Scientist: The surface this nanobody covers is a patch of hydrophobic strands, edged by lysines and loops, on putative ubiquitin-like protein 4a from Pulicidae.

The target is: MKILIKVLKGNDCWLEVNKDTTIKQIKTEAMSRLNISGPQQTLLLAGRPLIDENSVEFYDSIQEGTKLLLVIKKQEILNLNDELVKYLKKFYSDDTAQQLAKSFMIEFKRKTALLSLDDIERLASSDIL

The starting binder is: QVQLQESGGGLVQAGGSLRLSCAASGNSIEGDYVGWYRQAPGKEREFVASIVDDDFTEYADSVKGRFTISRDNAKNTVYLQMNSLKPEDTAVYYCAVYDDDYYYFGPENFYWGQGTQVTVSS

Co-folded model of the target and the binder:
Amino acid sequence: MKILIKVLKGNDCWLEVNKDTTIKQIKTEAMSRLNISGPQQTLLLAGRPLIDENSVEFYDSIQEGTKLLLVIKKQEILNLNDELVKYLKKFYSDDTAQQLAKSFMIEFKRKTALLSLDDIERLASSDIL
Amino acid sequence: QVQLQESGGGLVQAGGSLRLSCAASGNSIEGDYVGWYRQAPGKEREFVASIVDDDFTEYADSVKGRFTISRDNAKNTVYLQMNSLKPEDTAVYYCAVYDDDYYYFGPENFYWGQGTQVTVSS
Repeated sequence: MKILIKVLKGNDCWLEVNKDTTIKQIKTEAMSRLNISGPQQTLLLAGRPLIDENSVEFYDSIQEGTKLLLVIKKQEILNLNDELVKYLKKFYSDDTAQQLAKSFMIEFKRKTALLSLDDIERLASSDIL
Repeated sequence: QVQLQESGGGLVQAGGSLRLSCAASGNSIEGDYVGWYRQAPGKEREFVASIVDDDFTEYADSVKGRFTISRDNAKNTVYLQMNSLKPEDTAVYYCAVYDDDYYYFGPENFYWGQGTQVTVSS
């Protein structure tokens, strides 16, 4: 069956899939065909993230001509969030892990934006528990 | 940072129509994923409709054929035209814009409006 992959703020492509094709395989093929890269991708149907390990057959609403949205976070220096989510998913649900990582990153950015290099060096050389 | 203001809600008879507006300020929402969600008392917030561009719109099964989402980039505004309204459509309607700084698509990664009440009487 043919499905349309719309990349958020990007180009579209049509993919040929079958009932056994996984969501991860769809994401990989779309990125390959569109010659794009990124550390994380989410495939969406009607506002719901699709799970990588599931097949097309798992989702009743995926049919000939179905349109899916692909959201890709570009490669960037802020890989800390990605690694933090990956680590937290060992202990928490996907939603909880992302919420915890988001909260951490907001506070981390706030605190590091307030520090000069000298401030950071003083903290590293002091007995702060 | 985007701020969202919904308007156009109100009380309407079953079979009637309403048009909701979501005006954005702070940043342009052109090209962004914009969604309408709704929450009835005692229920979880549910997806209603979304738009990325004129060629990519999605609808929940419960509203297909009755609701139409559209965008006016010149006004930085997204609309939800709601026709053939039913009592089951009674809810607070929220506009949301996905914050593409995040990897995962979830409600915590959206900018949300404060909502507008839609009440459909039978």

How do they meet?

Colleague: Numbering sequentially along each chain, binder Y33, V52, F56 and Y98 cover target L8, L69 and V71, while binder aspartates pair with target K6 and K9. Nothing here is measured in a lab: both structures and outcomes are computed predictions. Each mutant is built on the best design so far, the reference, and compared with it.

Scientist: Is E58->Y + Y103->L predicted to be a stronger binder?

Colleague: No, it is predicted to be weaker. In CDR2, tyrosine 58 rests against target L45 and A46 but loses glutamate's hydrogen bond to the A46 backbone. In CDR3, leucine 103 has no hydroxyl to bond with target D82. Either loss could matter.

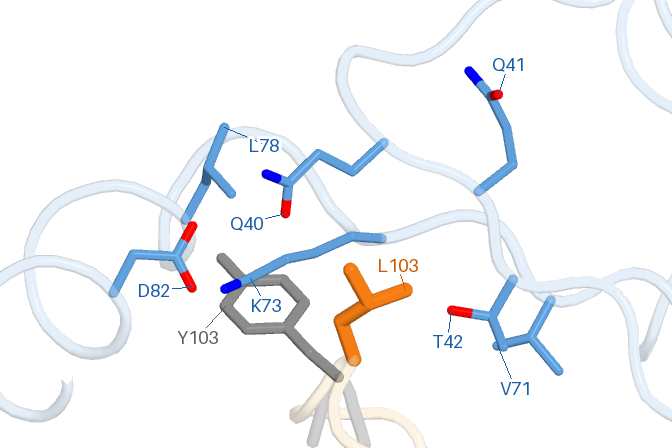
Y103->L near target Q40, K73 and D82, with the old side chain gray, the new one orange and target residues blue. Here and below, any dashes link polar atoms that lie close in one sampled model; the text goes by what most predictions agree on, which may be fewer bonds.

Scientist: For D53->L + Y102->F, which way does predicted binding move?

Colleague: Sharply downward, and the binder cannot be placed reliably. Leucine cannot replace the salt bridge from CDR2's D53 to target K6. Binder Y102 only grazes the target in the reference, so I suspect the lost charge more.

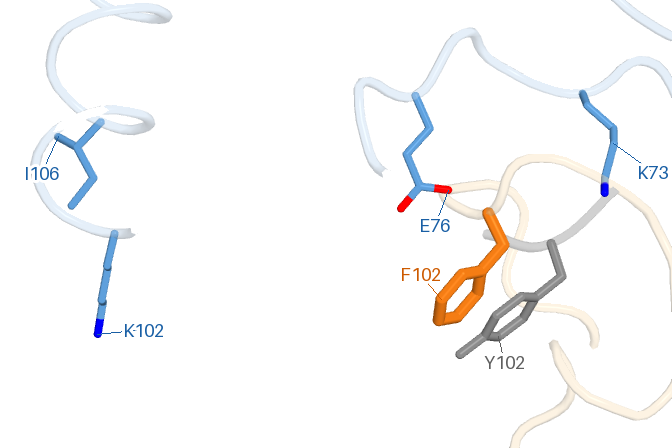
Y102->F beside target K73, K102 and I106.

Scientist: What happens with Y102->V + Y104->F?

Colleague: Predicted binding stays about the same, so the reference stands. Valine 102 gains a backbone hydrogen bond to target K73 and touches target I106, while phenylalanine 104 gives up tyrosine's contacts with target V85 and Q98. These CDR3 changes may offset each other.

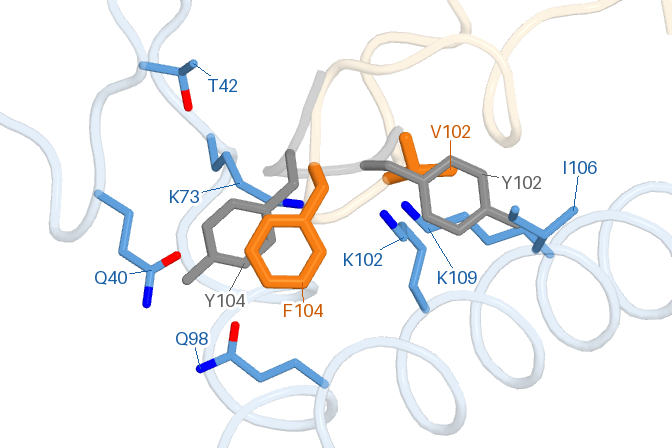
Y102->V + Y104->F with target K73, Q98 and I106.

Scientist: Can you tell me whether Y33->S + Y98->D weakens or strengthens modelled binding?

Colleague: It is modelled as far weaker, with no dependable arrangement of the complex. In the reference, CDR1's Y33 covers target L69, and CDR3's Y98 covers target L8 and V71. A small polar residue and an acid are probably poor partners for that greasy surface.

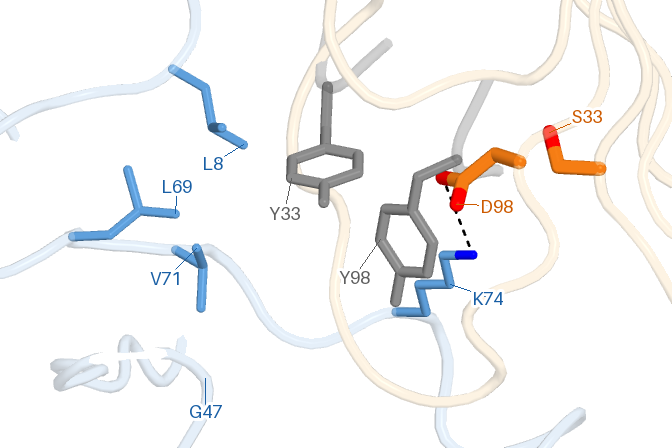
Y33->S + Y98->D with target L8, L69 and V71.

Scientist: Does D32->S + D100->E bring a predicted gain in affinity?

Colleague: No, predicted affinity is essentially unchanged, and neither substitution is kept. Serine 32 in CDR1 loses a salt bridge to target K9, but glutamate 100 in CDR3 retains its own and also leans on target L8. One acid may be enough for that lysine.

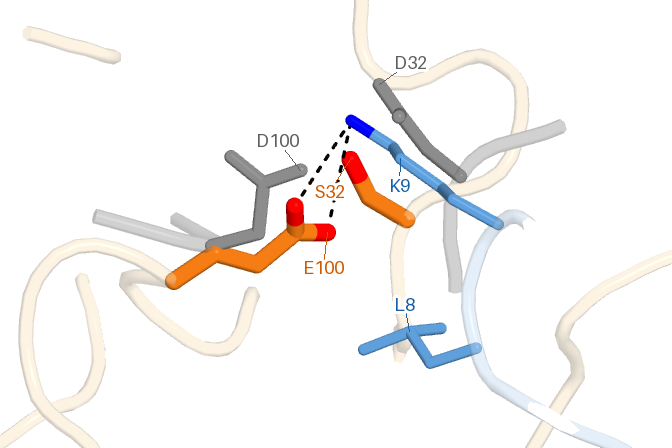
D32->S + D100->E beside target L8 and K9.

Scientist: Does E58->D + F105->W improve recognition of the target?

Colleague: Yes, predicted recognition improves, and this becomes the reference. Aspartate 58 preserves the hydrogen bond to target A46. In CDR3, tryptophan 105 keeps phenylalanine's contacts with target L44 and P49 and also reaches V71. The larger ring plausibly buries more hydrophobic surface, though neither substitution is tested alone.

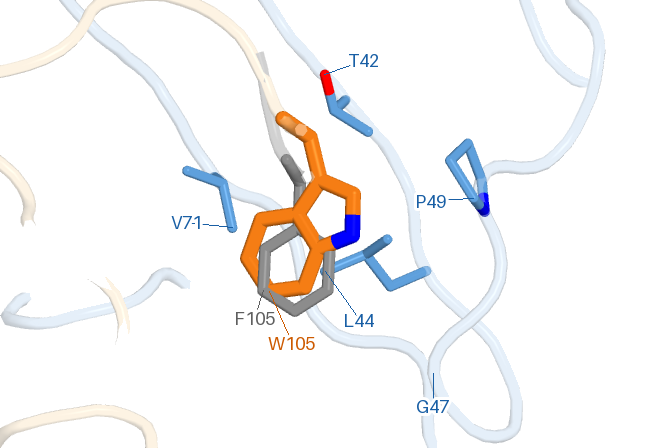
F105->W with target L44, P49 and V71, the old binder laid onto the new pose.

Scientist: Is F56->V + D99->Q expected to bind more strongly?

Colleague: No, it is expected to bind far more weakly, and no trustworthy pose emerges. In the reference, CDR2's F56 spans target K6, K67, L68 and L69, whereas CDR3's D99 makes no consistent contact. Valine is probably too small to replace the ring, although position 99 could affect loop shape.

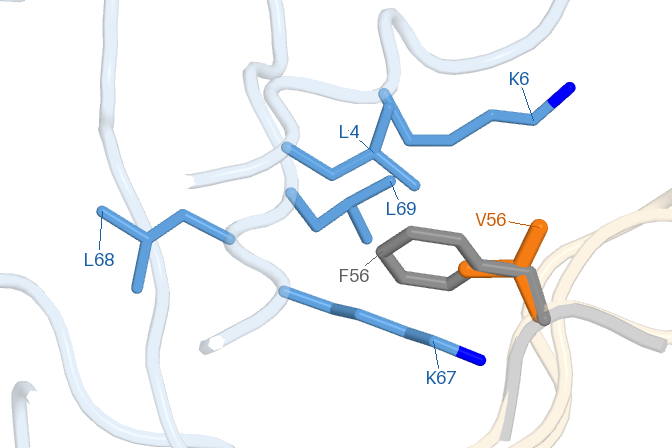
F56->V near target K6, K67 and L69, the mutant laid onto the earlier design's pose.

Scientist: In which direction does D53->V + F56->I take predicted binding?

Colleague: Downward. Isoleucine 56 still meets target K6 and K67 but misses L68 and L69. Valine 53 loses the salt bridge to target K6, which binder D54 takes over. That replacement apparently cannot make up for both changes.

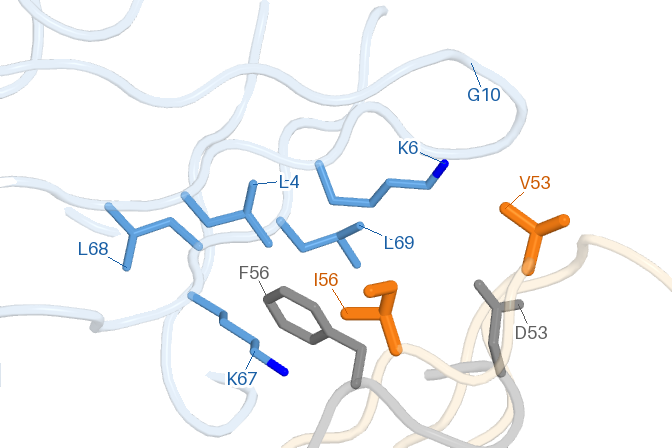
D53->V + F56->I with target K6, K67, L68 and L69.

Scientist: Suppose Y98->F + Y104->D goes in. What happens?

Colleague: Predicted binding increases, and both substitutions carry forward. The binder repositions, with phenylalanine 98 still against target L8 and V71, so the hydroxyl seems dispensable. Tyrosine 104 only skims target E121 in the outgoing reference, whereas aspartate forms a salt bridge with target K73. That pairing may help, but the credit cannot be divided.

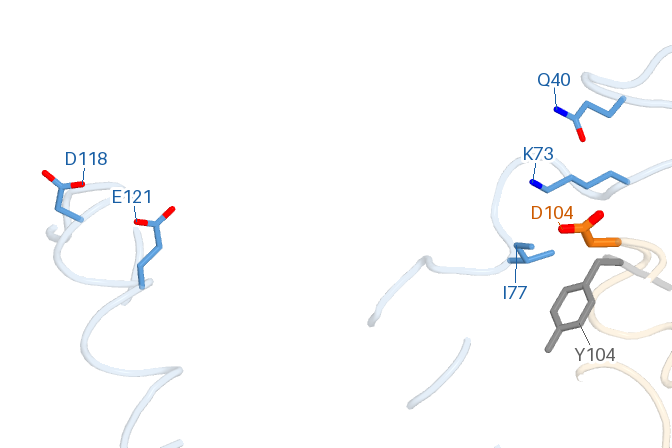
Y104->D with target Q40, K73 and E121.

Scientist: I wonder whether D58->Y + D104->G comes out weaker or stronger.

Colleague: Far weaker in the prediction, with an altered pose. Glycine 104 has no side chain to pair with target K73, and tyrosine 58 again forfeits the hydrogen bond to target A46. New contacts elsewhere in CDR3 do not appear to compensate.

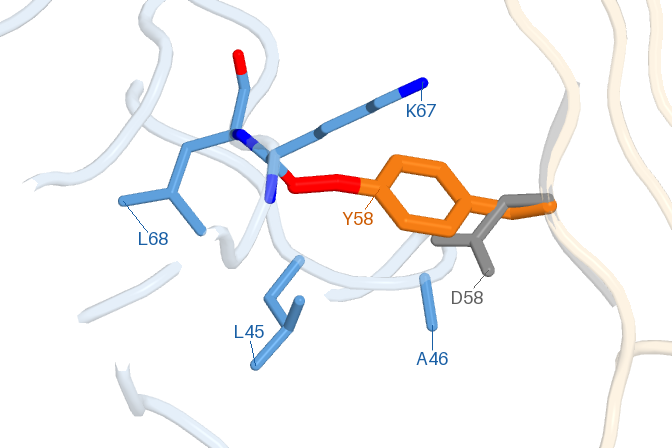
D58->Y near target L45 and A46, the old binder laid onto the new pose.

Scientist: Does G31->I + F98->T raise computed affinity?

Colleague: No, computed affinity drops steeply. The binder shifts, and neither new residue holds a contact. CDR1's G31 only brushes the target to begin with, so losing the ring against target L8 and V71 seems the likelier cause, though glycine's flexibility could matter too.

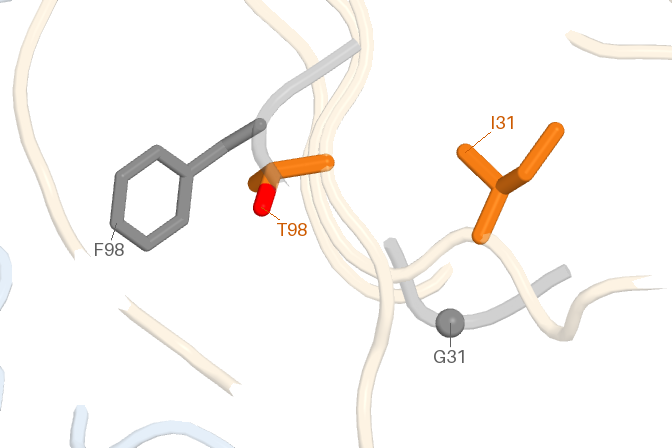
G31->I + F98->T, the old binder laid onto the new pose, with no target residue close enough to draw.

Scientist: Does Y59->L + W105->N give better recognition?

Colleague: No, predicted recognition is much worse. In this reference, W105 lies across target T42, L44, P49 and V71, and the small, polar asparagine holds none of them. Position 59 in CDR2 has little contact to lose, but the pose changes and neighboring D58 lets go of target A46. The damage may therefore extend beyond the missing ring.

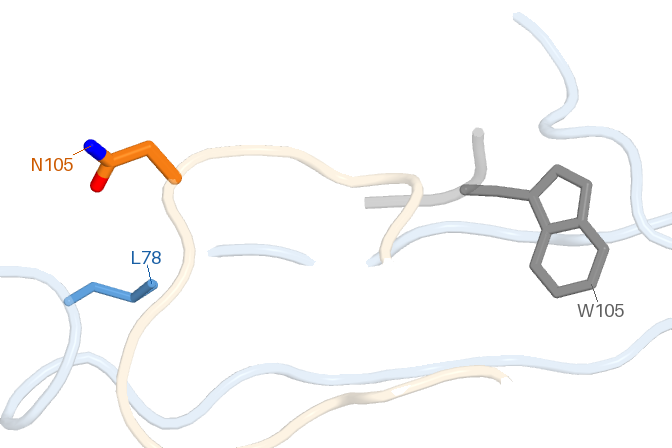
W105->N with target L78, the old binder laid onto the new pose.

Scientist: Is D100->N + Y103->I a stronger binder in the predictions?

Colleague: No, it is predicted to be weaker. Isoleucine 103 makes more contact than the reference's tyrosine, touching target Q40 and K73 and bonding through its backbone to T42. Asparagine 100, however, is uncharged and loses the salt bridge to target K9, which may outweigh those gains.

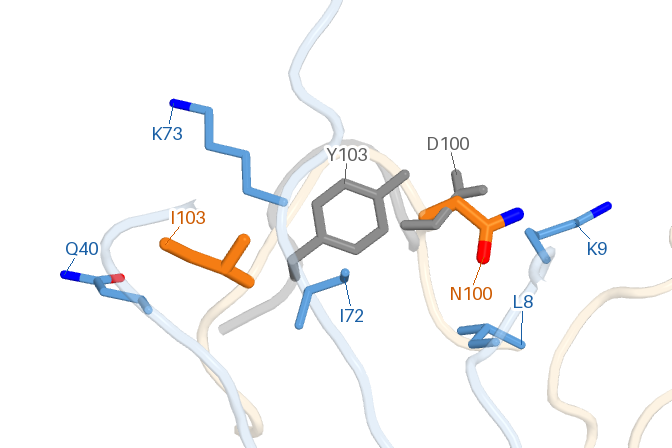
D100->N + Y103->I with target K9, Q40 and K73, the old binder laid onto the new pose.

Scientist: For D58->E + D101->N, what is the direction of any change?

Colleague: Upward: predicted binding improves, making this the reference. Restored glutamate 58 keeps the bond to target A46, while asparagine 101 in CDR3 gives up a salt bridge to target K86. As the binder resettles, its D100 gains a bridge to target K74, and its Y103 meets target Q40 and Q41. That rearrangement may be the benefit, since the substituted residues' own contacts do not explain it.

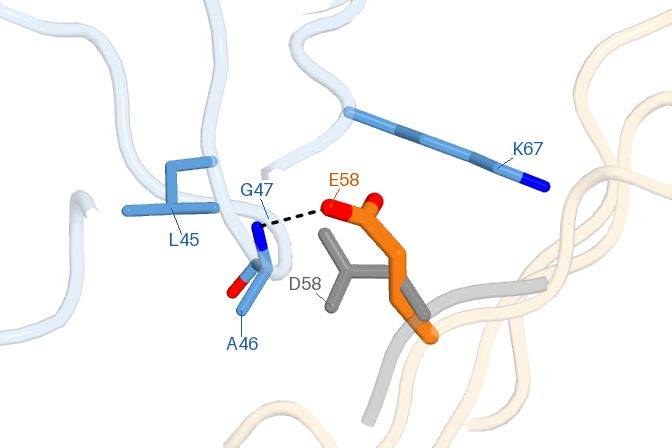
D58->E beside target L45, A46 and G47.

Scientist: What happens on introducing V52->F + D100->F?

Colleague: Predicted binding decreases greatly, leaving the binder's placement uncertain. In the reference, CDR2's V52 fits against target L8 and L69, where phenylalanine may be too bulky. A ring at 100 also cannot form aspartate's salt bridges to target K9 and K74.

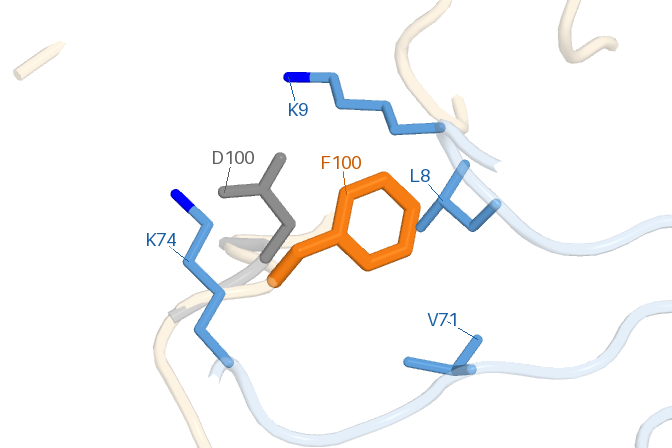
D100->F near target K9 and K74, the mutant laid onto the earlier design's pose.

Scientist: Would G31->P + F56->Y be modelled as weaker or stronger?

Colleague: It is modelled as much weaker. Proline 31 touches target K9, but the binder moves and tyrosine 56 lacks phenylalanine's contacts with target L68 and L69. The hydroxyl may be awkward to bury there, or proline may distort CDR1.

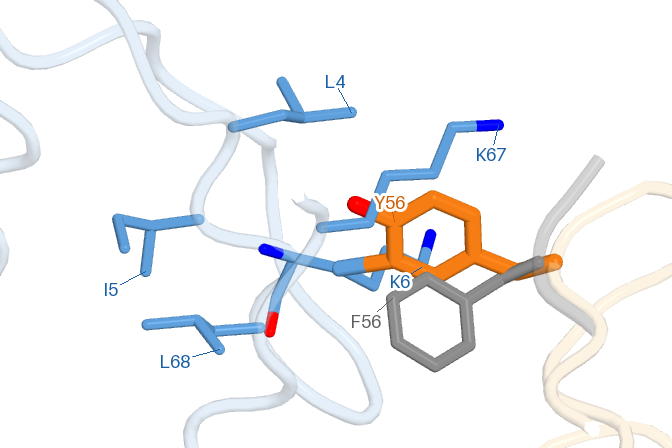
F56->Y with target K6, K67 and L68, the old binder laid onto the new pose.

Scientist: Is Y33->M + V52->A a predicted gain in affinity?

Colleague: No, it greatly reduces predicted affinity. Methionine 33 retains tyrosine's contacts with target L8 and L69 and adds L44, but alanine 52 no longer reaches L8. In the shifted complex, binder W105 also leaves target V71. A flexible chain and a smaller neighbor may fit this patch less snugly.

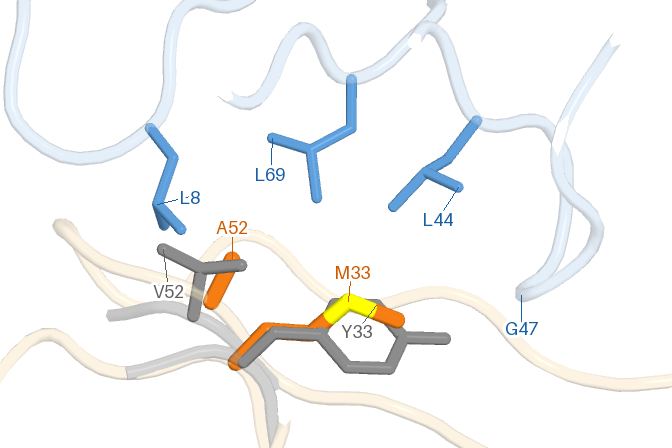
Y33->M + V52->A with target L8, L44 and L69, the old binder laid onto the new pose.

Scientist: Which design is best overall?

Colleague: The one carrying Y98->F + D101->N + Y104->D + F105->W, with position 58 back at glutamate. Its predicted binding is far better than the starting binder's, though confidence in the interface is moderate.

Its sequence is: QVQLQESGGGLVQAGGSLRLSCAASGNSIEGDYVGWYRQAPGKEREFVASIVDDDFTEYADSVKGRFTISRDNAKNTVYLQMNSLKPEDTAVYYCAVFDDNYYDWGPENFYWGQGTQVTVSS

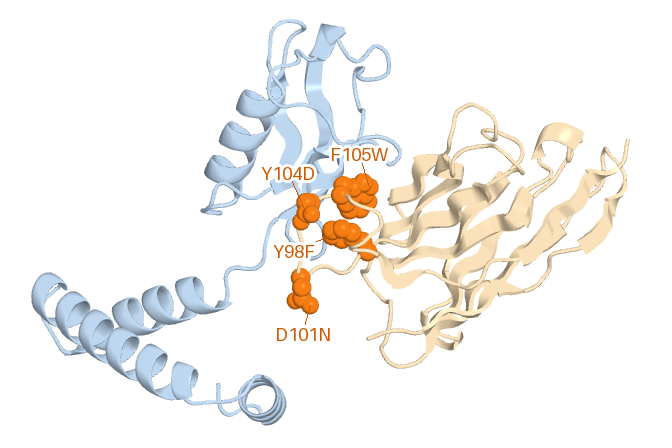
The final complex, with the target pale blue, the binder pale orange and side chains that differ from the start as orange spheres.

Scientist: So what does this target want from a binder?

Colleague: The substitutions all come in pairs, so preferences at single positions are inferences. The predictions favor well-fitted hydrophobic cover: binder Y33 and a medium-sized V52 over target L8 and L69, phenylalanine 56 along target K67 to L69, an aromatic ring at 98 against target V71, and tryptophan 105 across target L44, P49 and V71.

Around that center they favor acids: binder 53 facing target K6, binder 100 facing target K9 and K74, and aspartate or glutamate at 58 for the backbone of target A46. Aspartate 104 accompanies an improvement, although its salt bridge is not among the final contacts. Binder positions 32 and 102 seem to allow some change.

The predictions argue against making the central rings small or polar, resizing 52, putting tyrosine at 58, or removing the charge at 53 or 100. At 56, every replacement tried belongs to a poorer mutant, even one as similar as tyrosine.